The target is a DUF465 domain-containing protein from an Acidobacteriota bacterium. The site is a helical surface where aliphatic side chains lie among polar and charged ones. The binder is a nanobody, numbered sequentially along its chain and not by an antibody scheme. All structures and changes in binding described here are computed, not measured.

Target sequence: MVPFRPGTPHQHCQADTARQGGGMATETQQLKNHLLQTDHGFRQLVEQHQELDTRLQVLAHQNYLSEMEQTEEVTLKKQKLQLKDQIQGILRRHRDPQTA

Starting binder: QVQLVESGGGLVQAGASLRLSCAASGSFFGLTVLPVGWYRQAPGKQRELVAAIDTILDEINYADSVKGRFTISRDRAKNMVYLQMNSLKPEDTAVYYCNFNLLRRGRLGESWGQGTQVTVSS

Predicted starting complex, target first:
């Protein structure tokens, strides 16, 4: 059974319904934007992730891939997933801090 | 300098469909461009989230009022974001805005378009 998480019923989403306007994003997007403004390491992870995504988009639009490009595509997908996992880990830590 | 241009709005009858488009244009050198989503603002109301996309986490979120009727999507190669709006209702009447985050030299900026009017008559 998954325990009820304090972050799941975040009161800032409920108690501040009047804050739905003015460019308000989801709770996770608000945290991400905050970290993009304040945390250099987080920004670098996001920038690196987007660089890999851009290269993968180029490869995905080609009619066929060379053997080197096929290898590159697999490598970049793996690296992008590793960056995503790191980004998710940081966001999870801030969203559900350890209070042990 | 990057500008966002929304298009596809208009006046339609209740039950109709519209497809909104958001294109990012301008110079992208030195920029990381992150789509965020679509927001709307009705007269006298605060801007509210309609649909959010997170292309890093592969997550999509919709406001409850539009779930099942609206679909957000993107064209990754063109830096475009779309909002397919089906079964439109008068309460969907608003100016619709797309939103992108822009990273330059490690600093975050927001970019918003001027908006596109959607009017749904009963």
């Amino acid at each position: 059974m998954v325990p009820f998480r304090p972050g799941t019923p975040h009161q800032h989403c409920q108690a501040d319904t009047a804050r739905q306007g003015g460019g308000m994003a989801t709770e996770t997007q608000q945290l991400k934007n905050h970290l993009l403004q304040t945390d250099h390491g987080f920004r670098q992870l996001v920038e690196q992730h987007q660089e890999l995504d851009t290269r993968l988009q180029v490869l995905a639009h080609q009619n066929y891939l060379s053997e080197m490009e096929q290898t590159e595509e697999v490598t970049l997908k793996k690296q992008k997933l590793q960056l995503k996992d790191q980004i998710q880990g940081i966001l999870r830590r801030h969203r559900d801090p350890q209070t042990a | 300098q990057v500008q966002l241009v929304e298009s596809g709005g208009g006046l339609v009858q209740a039950g109709a469909s519209l497809r909104l488009s958001c294109a990012a244009s301008g110079s992208f050198f030195g920029l990381t461009v992150l789509p965020v989503g679509w927001y709307r603002q009705a007269p006298g109301k605060q801007r509210e989230l309609v649909a959010a996309i997170d292309t890093i986490l592969d997550e999509i979120n919709y406001a409850d009022s539009v779930k099942g009727r609206f679909t957000i999507s993107r064209d990754r190669a063109k830096n475009m974001v779309y909002l397919q709006m089906n079964s439109l209702k008068p309460e969907d009447t608003a100016v619709y805005y797309c939103n992108f985050n822009l990273l330059r030299r490690g600093r975050l900026g927001e970019s918003w378009g001027q908006g596109t009017q959607v009017t749904v008559s009963s």

At the start, the binder's CDR1 loop rests on target Val46 and Gln50. CDR2 combines nonpolar packing with salt bridges to target Lys32 and Lys84, CDR3 lies against target Asn33, Leu36 and Gln37, and framework arginines pair with target Asp53. Each variant makes its swaps in the running best, initially this starting binder.

## Variant 1: positions 58 and 108

Asp58Leu with Leu108Arg is predicted to be strongly destabilizing for binding. In CDR2, Asp58 forms a salt bridge with target Lys84, which leucine cannot do. In CDR3, arginine brings a charge where Leu108 packs against target Asn33 and Gln37. The variant has no reliable pose, and either swap could be responsible.

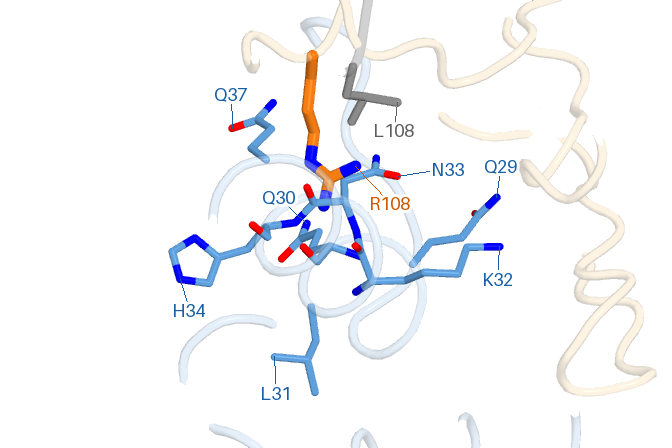
Leu108Arg overlaid on the earlier pose near target Asn33 and Gln37, with the old side chain gray, the new one orange and target residues blue. The close-ups each come from a single predicted structure, whose polar contacts are dashed; a bond that most other predictions lack is treated as absent in the text.

## Variant 2: positions 36 and 56

Following Val36Leu and Ile56Ser, predicted binding is reduced. The binder's Val36, in CDR1, only grazes target Gln29, whereas Ile56, in CDR2, nestles against target Val46, His49 and Ile87. Small, polar serine plausibly leaves that greasy patch uncovered, but the variant's placement is too uncertain to show this.

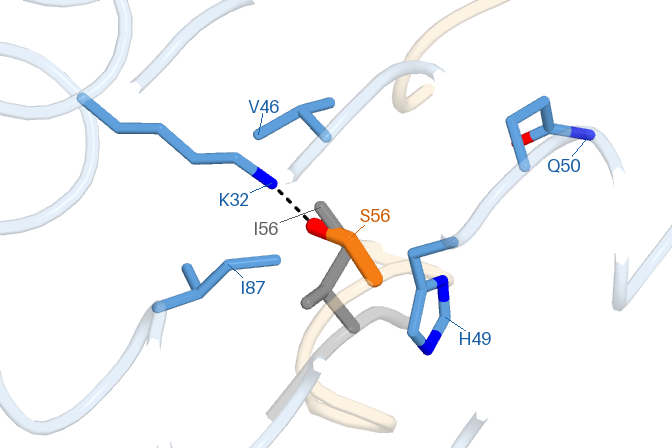
Ile56Ser beside target Val46, His49 and Ile87.

## Variant 3: positions 56 and 106

With Ile56Trp and Gly106Leu, modelled binding moves sharply downward. Tryptophan is far bulkier than the isoleucine lying on target Val46, His49 and Ile87. Leucine adds bulk where CDR3's Gly106 skims target Leu36 and Arg43. Crowding at either place is conceivable, though no dependable pose emerges.

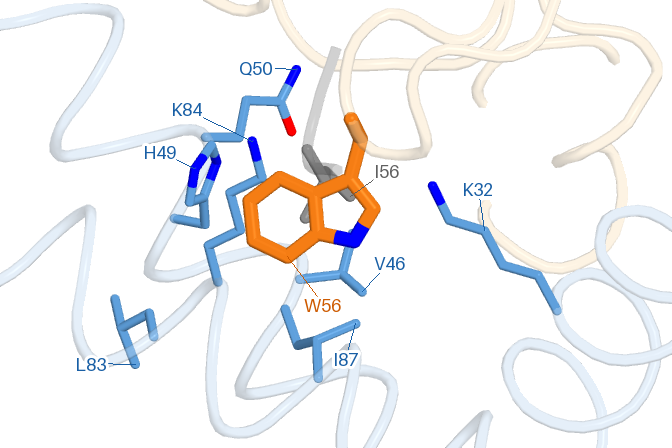
Ile56Trp near target Val46, His49 and Ile87.

## Variant 4: positions 56, 61 and 103

Together, Ile56His, Asn61His and Leu103Ser seem to leave predicted affinity much lower. The binder's Asn61 has no lasting contact to lose, but the other swaps put polar groups in place of hydrocarbon facing target Val46, Ile87 and Leu36. That may weaken the grip of both CDR2 and CDR3; the new contacts are unresolved.

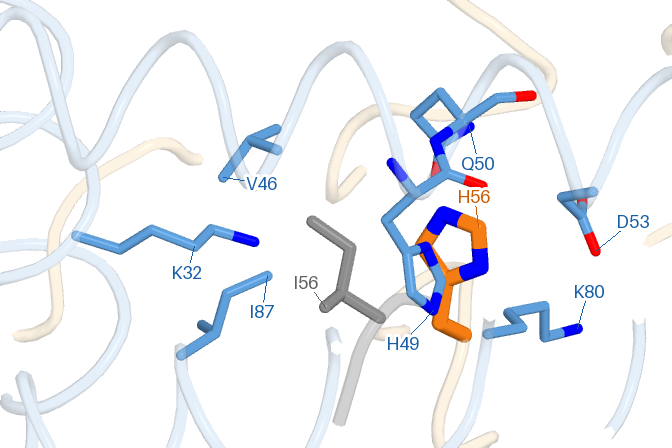
Ile56His overlaid on the earlier pose near target Val46, His49 and Ile87.

## Variant 5: position 56

With Ile56Phe, the binder is expected to hold the target less avidly. The ring meets the same target residues, Val46, His49 and Ile87, while the binder shifts and gains packing on target Ala25 and Gln29. Contacts alone do not explain the decline. Since this swap stands alone, it suggests that isoleucine's shape matters as well as its nonpolar character.

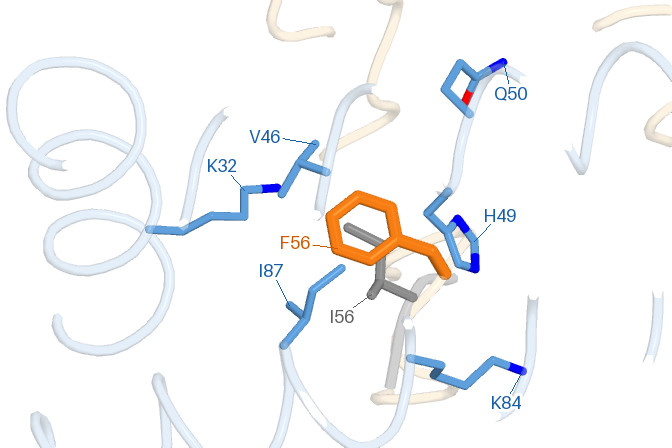
Ile56Phe against target Val46, His49 and Ile87.

## Variant 6: positions 32 and 108

Thr32Lys with Leu108Phe roughly ties the running best in predicted binding. In CDR1, a threonine that brushes target Glu47 and Gln50 becomes a lysine that packs on Gln50 and forms a salt bridge with target Glu51. Phe108 keeps target Gln37 but trades Asn33 for Leu36, and the shifted pose adds contacts elsewhere. Exposed salt bridges often barely repay the cost of shedding water, which may apply here. Neither swap is kept.

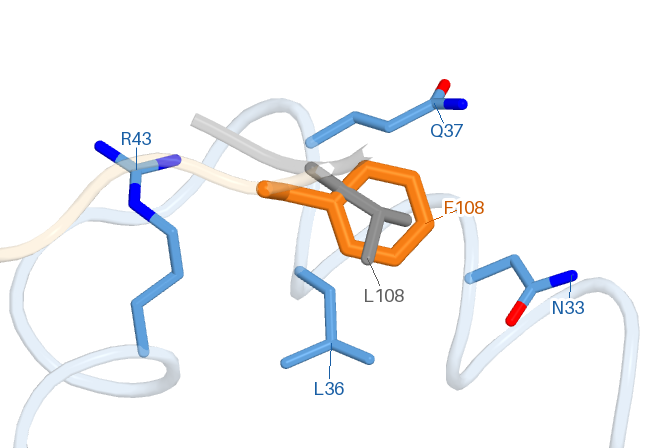
Leu108Phe among target Asn33, Leu36 and Gln37.

## Variant 7: positions 33 and 110

Val33Thr with Glu110Ser is computed to destabilize binding. In CDR1, Thr33 packs on target Gln50, which valine only grazes; position 110, in CDR3, has no steady partner either way. The binder moves, gaining hydrogen bonds to target Asp53 and His61 but losing the packing of its Arg76 on target Gln57 and its Leu108 on target Gln37. The losses may outweigh the gains.

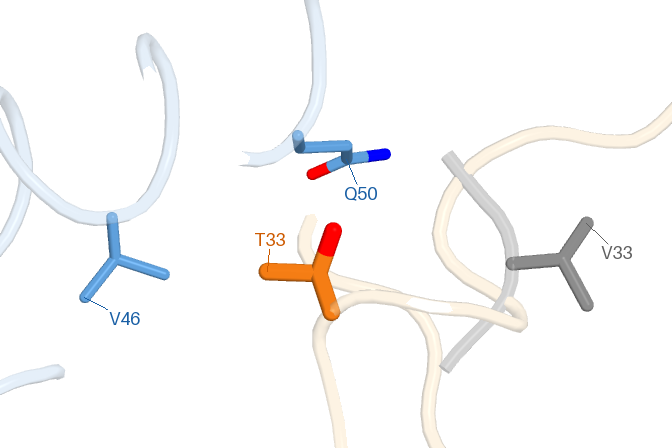
Val33Thr near target Val46 and Gln50, with the old binder overlaid on the new pose.

## Variant 8: positions 32, 56 and 106

After Thr32Phe, Ile56Val and Gly106Glu, predicted binding is greatly reduced. Valine offers the target's Val46 and Ile87 one carbon fewer than isoleucine does. Phenylalanine and glutamate enlarge lightly touching positions, near target Gln50 and Arg43 respectively. Without a trustworthy pose, these effects cannot be separated.

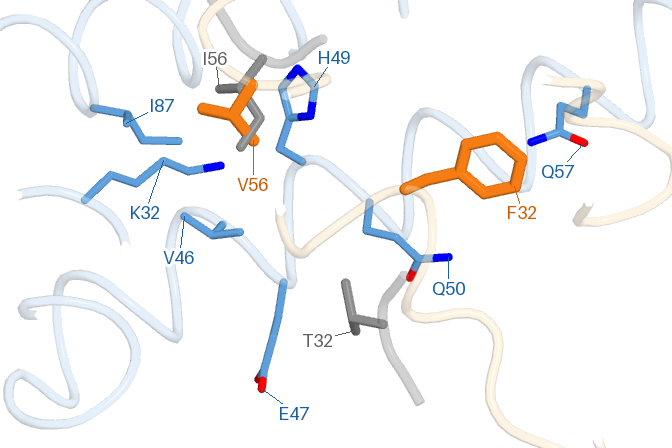
Ile56Val and Thr32Phe near target Val46, Glu47, His49, Gln50 and Ile87.

## Variant 9: positions 57, 106 and 108

Leu57Tyr, Gly106His and Leu108Thr send modelled binding steeply downward. The binder's Leu57, in CDR2, lies on target Gln88 and Leu91, where a long aromatic side chain may fit poorly. Histidine adds a ring near target Arg43, and threonine offers target Asn33 and Gln37 less hydrocarbon. The pose is unsettled, so no single cause stands out.

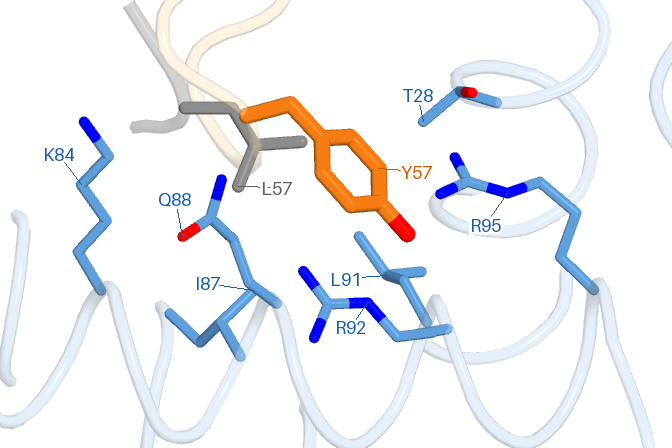
Leu57Tyr overlaid on the earlier pose near target Gln88 and Leu91.

## Variant 10: positions 36 and 106

Val36Ile and Gly106Lys appear to leave computed affinity lower. As the pose shifts, the binder's Ile36 loses valine's faint contact with target Gln29. Lys106 packs on target Arg43 more fully than glycine does, but brings like charges together, which may offset the closer contact.

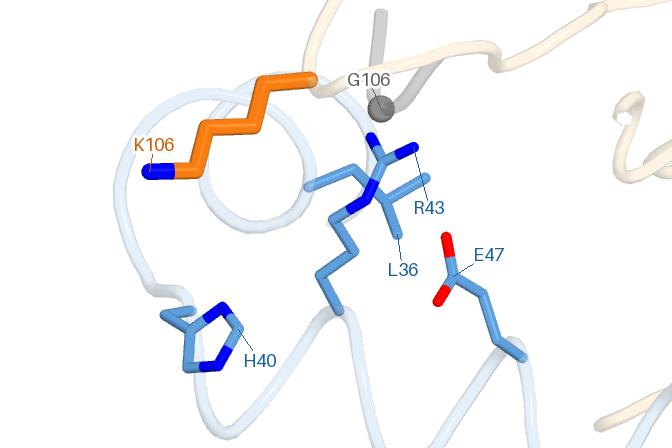
Gly106Lys near target Leu36, Arg43 and Glu47.

## Variant 11: positions 55 and 56

With Thr55Pro and Ile56Thr, the binder is predicted to bind far less avidly. Its Thr55 only brushes target His49 and Gln50, but proline restricts the CDR2 backbone. Next door, threonine keeps isoleucine's branching while presenting a hydroxyl to a largely nonpolar patch. Either could unseat the loop, and no convincing pose is found.

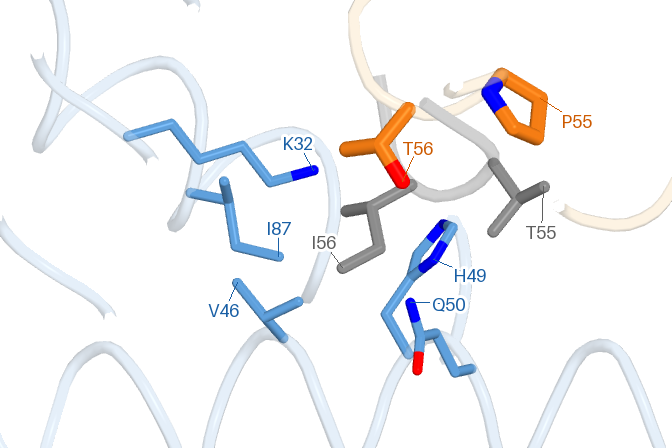
Ile56Thr and Thr55Pro near target Val46, His49, Gln50 and Ile87.

## Variant 12: position 106

Gly106Asp gives the predicted advantage to the running best. Aspartate might seem a natural partner for target Arg43, which glycine skims, but the variant has no reliable pose to support such a pairing. The nearby target Glu47 may repel it, or the loop may have little room here.

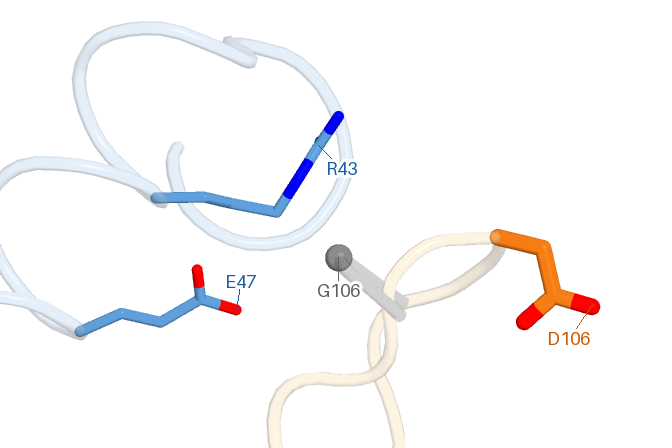
Gly106Asp overlaid on the earlier pose beside target Arg43 and Glu47.

## Variant 13: positions 34 and 106

Leu34Met with Gly106Leu is destabilizing for modelled binding. In CDR1, Leu34 packs on target Val46 and Gln50; methionine is also nonpolar, but more flexible and so costlier to immobilize. Leucine again adds bulk near target Leu36 and Arg43. The binder's placement is uncertain, leaving the cause open.

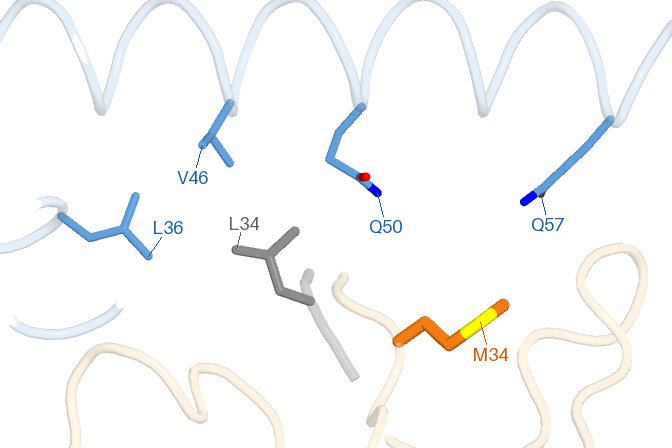
Leu34Met overlaid on the earlier pose near target Val46 and Gln50.

## Variant 14: position 35

Following Pro35Val, predicted binding is greatly enhanced. This CDR1 proline has no steady contact, and valine only grazes target Gln29 and Lys32. The pose shifts, however: the binder's Leu34 now packs on target Leu36, and its Asp54 hydrogen-bonds to target Gln29. Removing proline's backbone constraint probably lets neighbouring residues seat better. This variant becomes the running best.

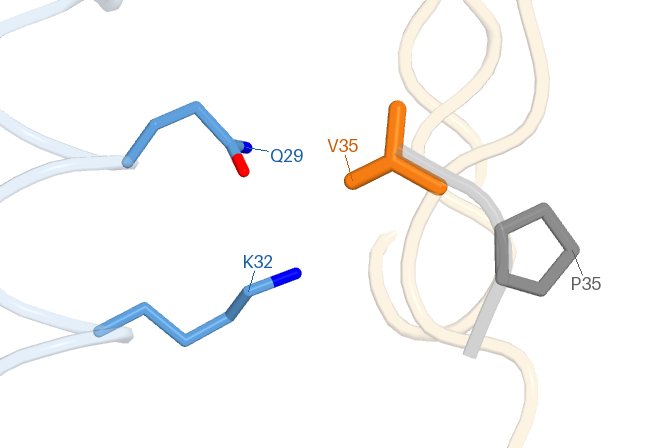
Pro35Val beside target Gln29 and Lys32.

## Variant 15: positions 31, 57 and 106

With Leu31Phe, Leu57Phe and Gly106Phe, computed binding falls far below the running best. The binder's Leu57 packs on target Gln88 and Leu91, with a backbone hydrogen bond to target Lys84. Its Leu31 and Gly106 lightly touch target Gln50 and the Arg43 region, respectively. Rigid rings may be too large at any of these places, but there is no credible pose to tell which.

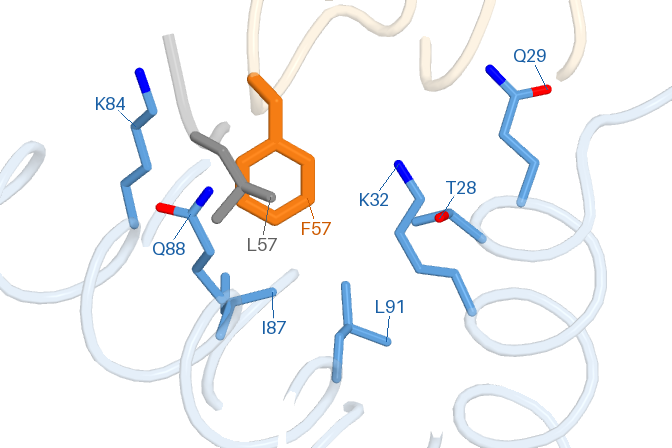
Leu57Phe near target Lys84, Gln88 and Leu91.

## Variant 16: positions 58 and 106

Asp58Glu and Gly106Ala seem to leave predicted affinity higher. The binder's Asp58 pairs with target Lys84, while the longer glutamate reaches both Lys80 and Lys84. Alanine turns glycine's glancing contact into packing on target Arg43, with minimal bulk and no charge. The shifted pose also brings the binder's Val35 and Asp54 onto target Met24. Either swap may contribute, and both enter the running best.

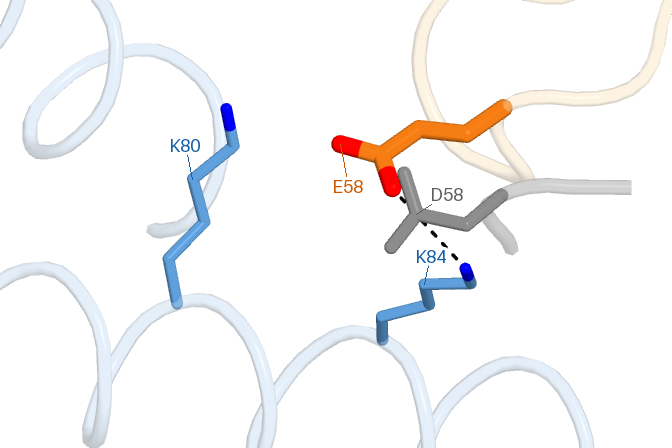
Asp58Glu beside target Lys80 and Lys84.

## Variant 17: positions 35, 52 and 57

With Val35Ala, Ala52Asn and Leu57Ile, the binder is expected to bind much less avidly. Its Val35 and CDR2 Ala52 both pack on target Met24, and neither replacement does. Ile57 keeps target Gln88 but loses Leu91. The binder shifts, gaining a backbone hydrogen bond to target His49 while its Asp54 leaves target Met24 and Gln29. Lost nonpolar packing is a plausible cause, though no swap is isolated.

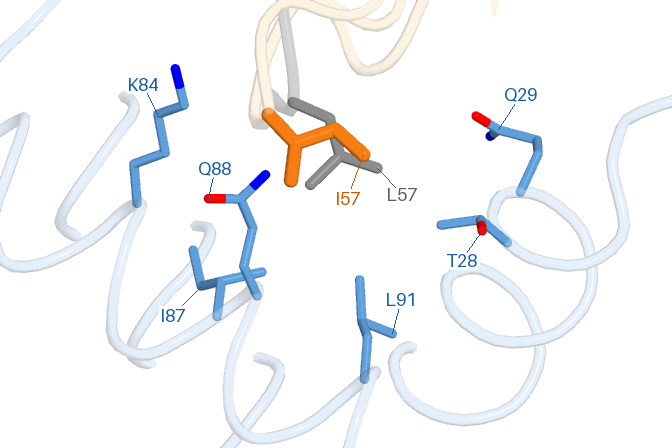
Leu57Ile near target Gln88 and Leu91.

## Variant 18: positions 32, 108 and 110

Thr32Ile, Leu108Val and Glu110Asp give the predicted advantage to the variant. The binder's Ile32 gives up threonine's hydrogen bond to target Gln50 but packs on both Glu47 and Gln50. Val108 retains packing on target Asn33, Leu36 and Gln37 and adds a backbone hydrogen bond to Gln37, perhaps because a shorter side chain lets the loop approach. Position 110 still has no steady partner.

The binder's Val35 moves from target Met24 to Gln29, and its Ala52 and Asp54 also leave Met24, so that packing appears dispensable. All three swaps pass into the running best.

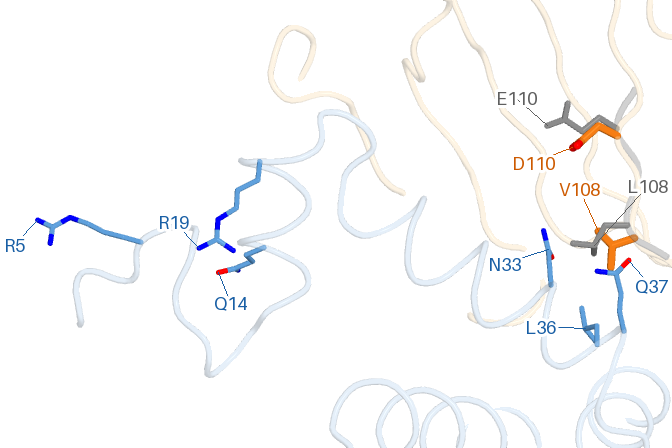
Leu108Val and Glu110Asp, with target Asn33, Leu36 and Gln37.

## Variant 19: positions 35, 55 and 103

Val35His, Thr55Asn and Leu103Trp are together predicted to destabilize binding. The binder's His35 keeps target Gln29, and Asn55 only brushes target His49, Gln50 and Asp53. Trp103 extends beyond leucine's partner, target Leu36, to Gln37 and Arg43, and hydrogen-bonds to target Glu47. Despite further gains elsewhere, the shifted binder loses Ala106's packing on target Arg43 and Val108's hydrogen bond to target Gln37. The large ring may displace its well-seated neighbours.

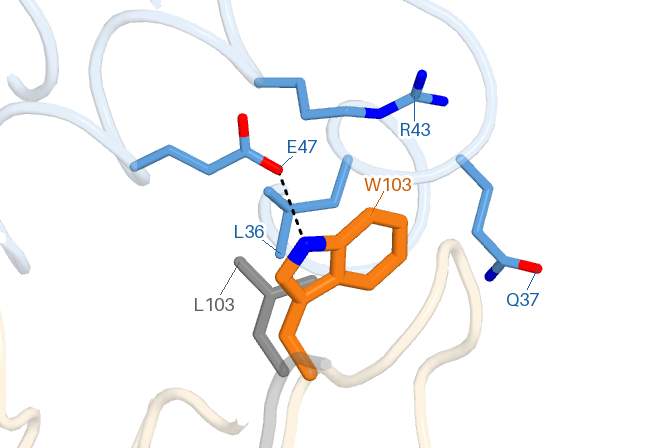
Leu103Trp near target Leu36, Gln37, Arg43 and Glu47, with the old binder overlaid on the new pose.

## What the target wants

The best design overall is variant 18, carrying Thr32Ile, Pro35Val, Asp58Glu, Gly106Ala, Leu108Val and Glu110Asp. Its interface is modelled with confidence, and it is predicted to bind far better than the starting binder.

Final binder: QVQLVESGGGLVQAGASLRLSCAASGSFFGLIVLVVGWYRQAPGKQRELVAAIDTILEEINYADSVKGRFTISRDRAKNMVYLQMNSLKPEDTAVYYCNFNLLRRARVGDSWGQGTQVTVSS

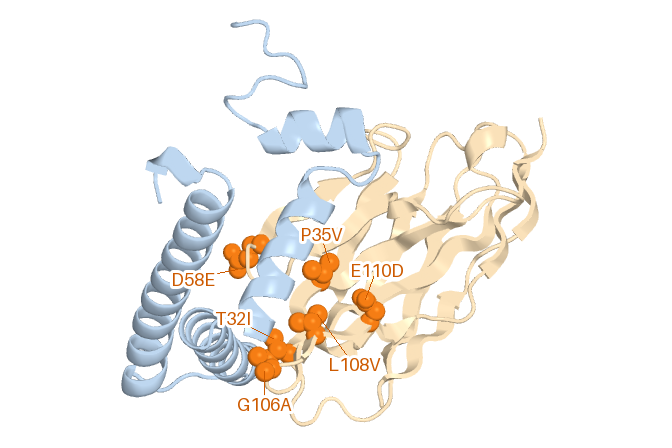
The final complex, with the target pale blue, the binder pale orange and side chains that differ from the start as orange spheres.

The predictions favor aliphatic side chains of modest size across this surface. In CDR2, they favor Ile56 against target Val46 and His49, and Leu57 against target Gln88 and Leu91. In CDR1, they favor valine over proline at 35, the clearest single gain, with Leu34 on target Leu36 and Ile32 on target Glu47 and Gln50. In CDR3, Leu103 and Val108 cover the target's Leu36 region, and little Ala106 meets target Arg43.

Complementary charges accompany this packing: binder Asp54 with target Lys32, Glu58 with target Lys80 and Lys84, and framework Arg76 with target Asp53. Of these, only position 58 is varied.

The predictions discourage replacing the binder's Ile56 or Leu57, or putting anything larger than alanine at 106, although most of that evidence comes from combined swaps. Extra contacts deserve caution when they come at the expense of those the loops already make.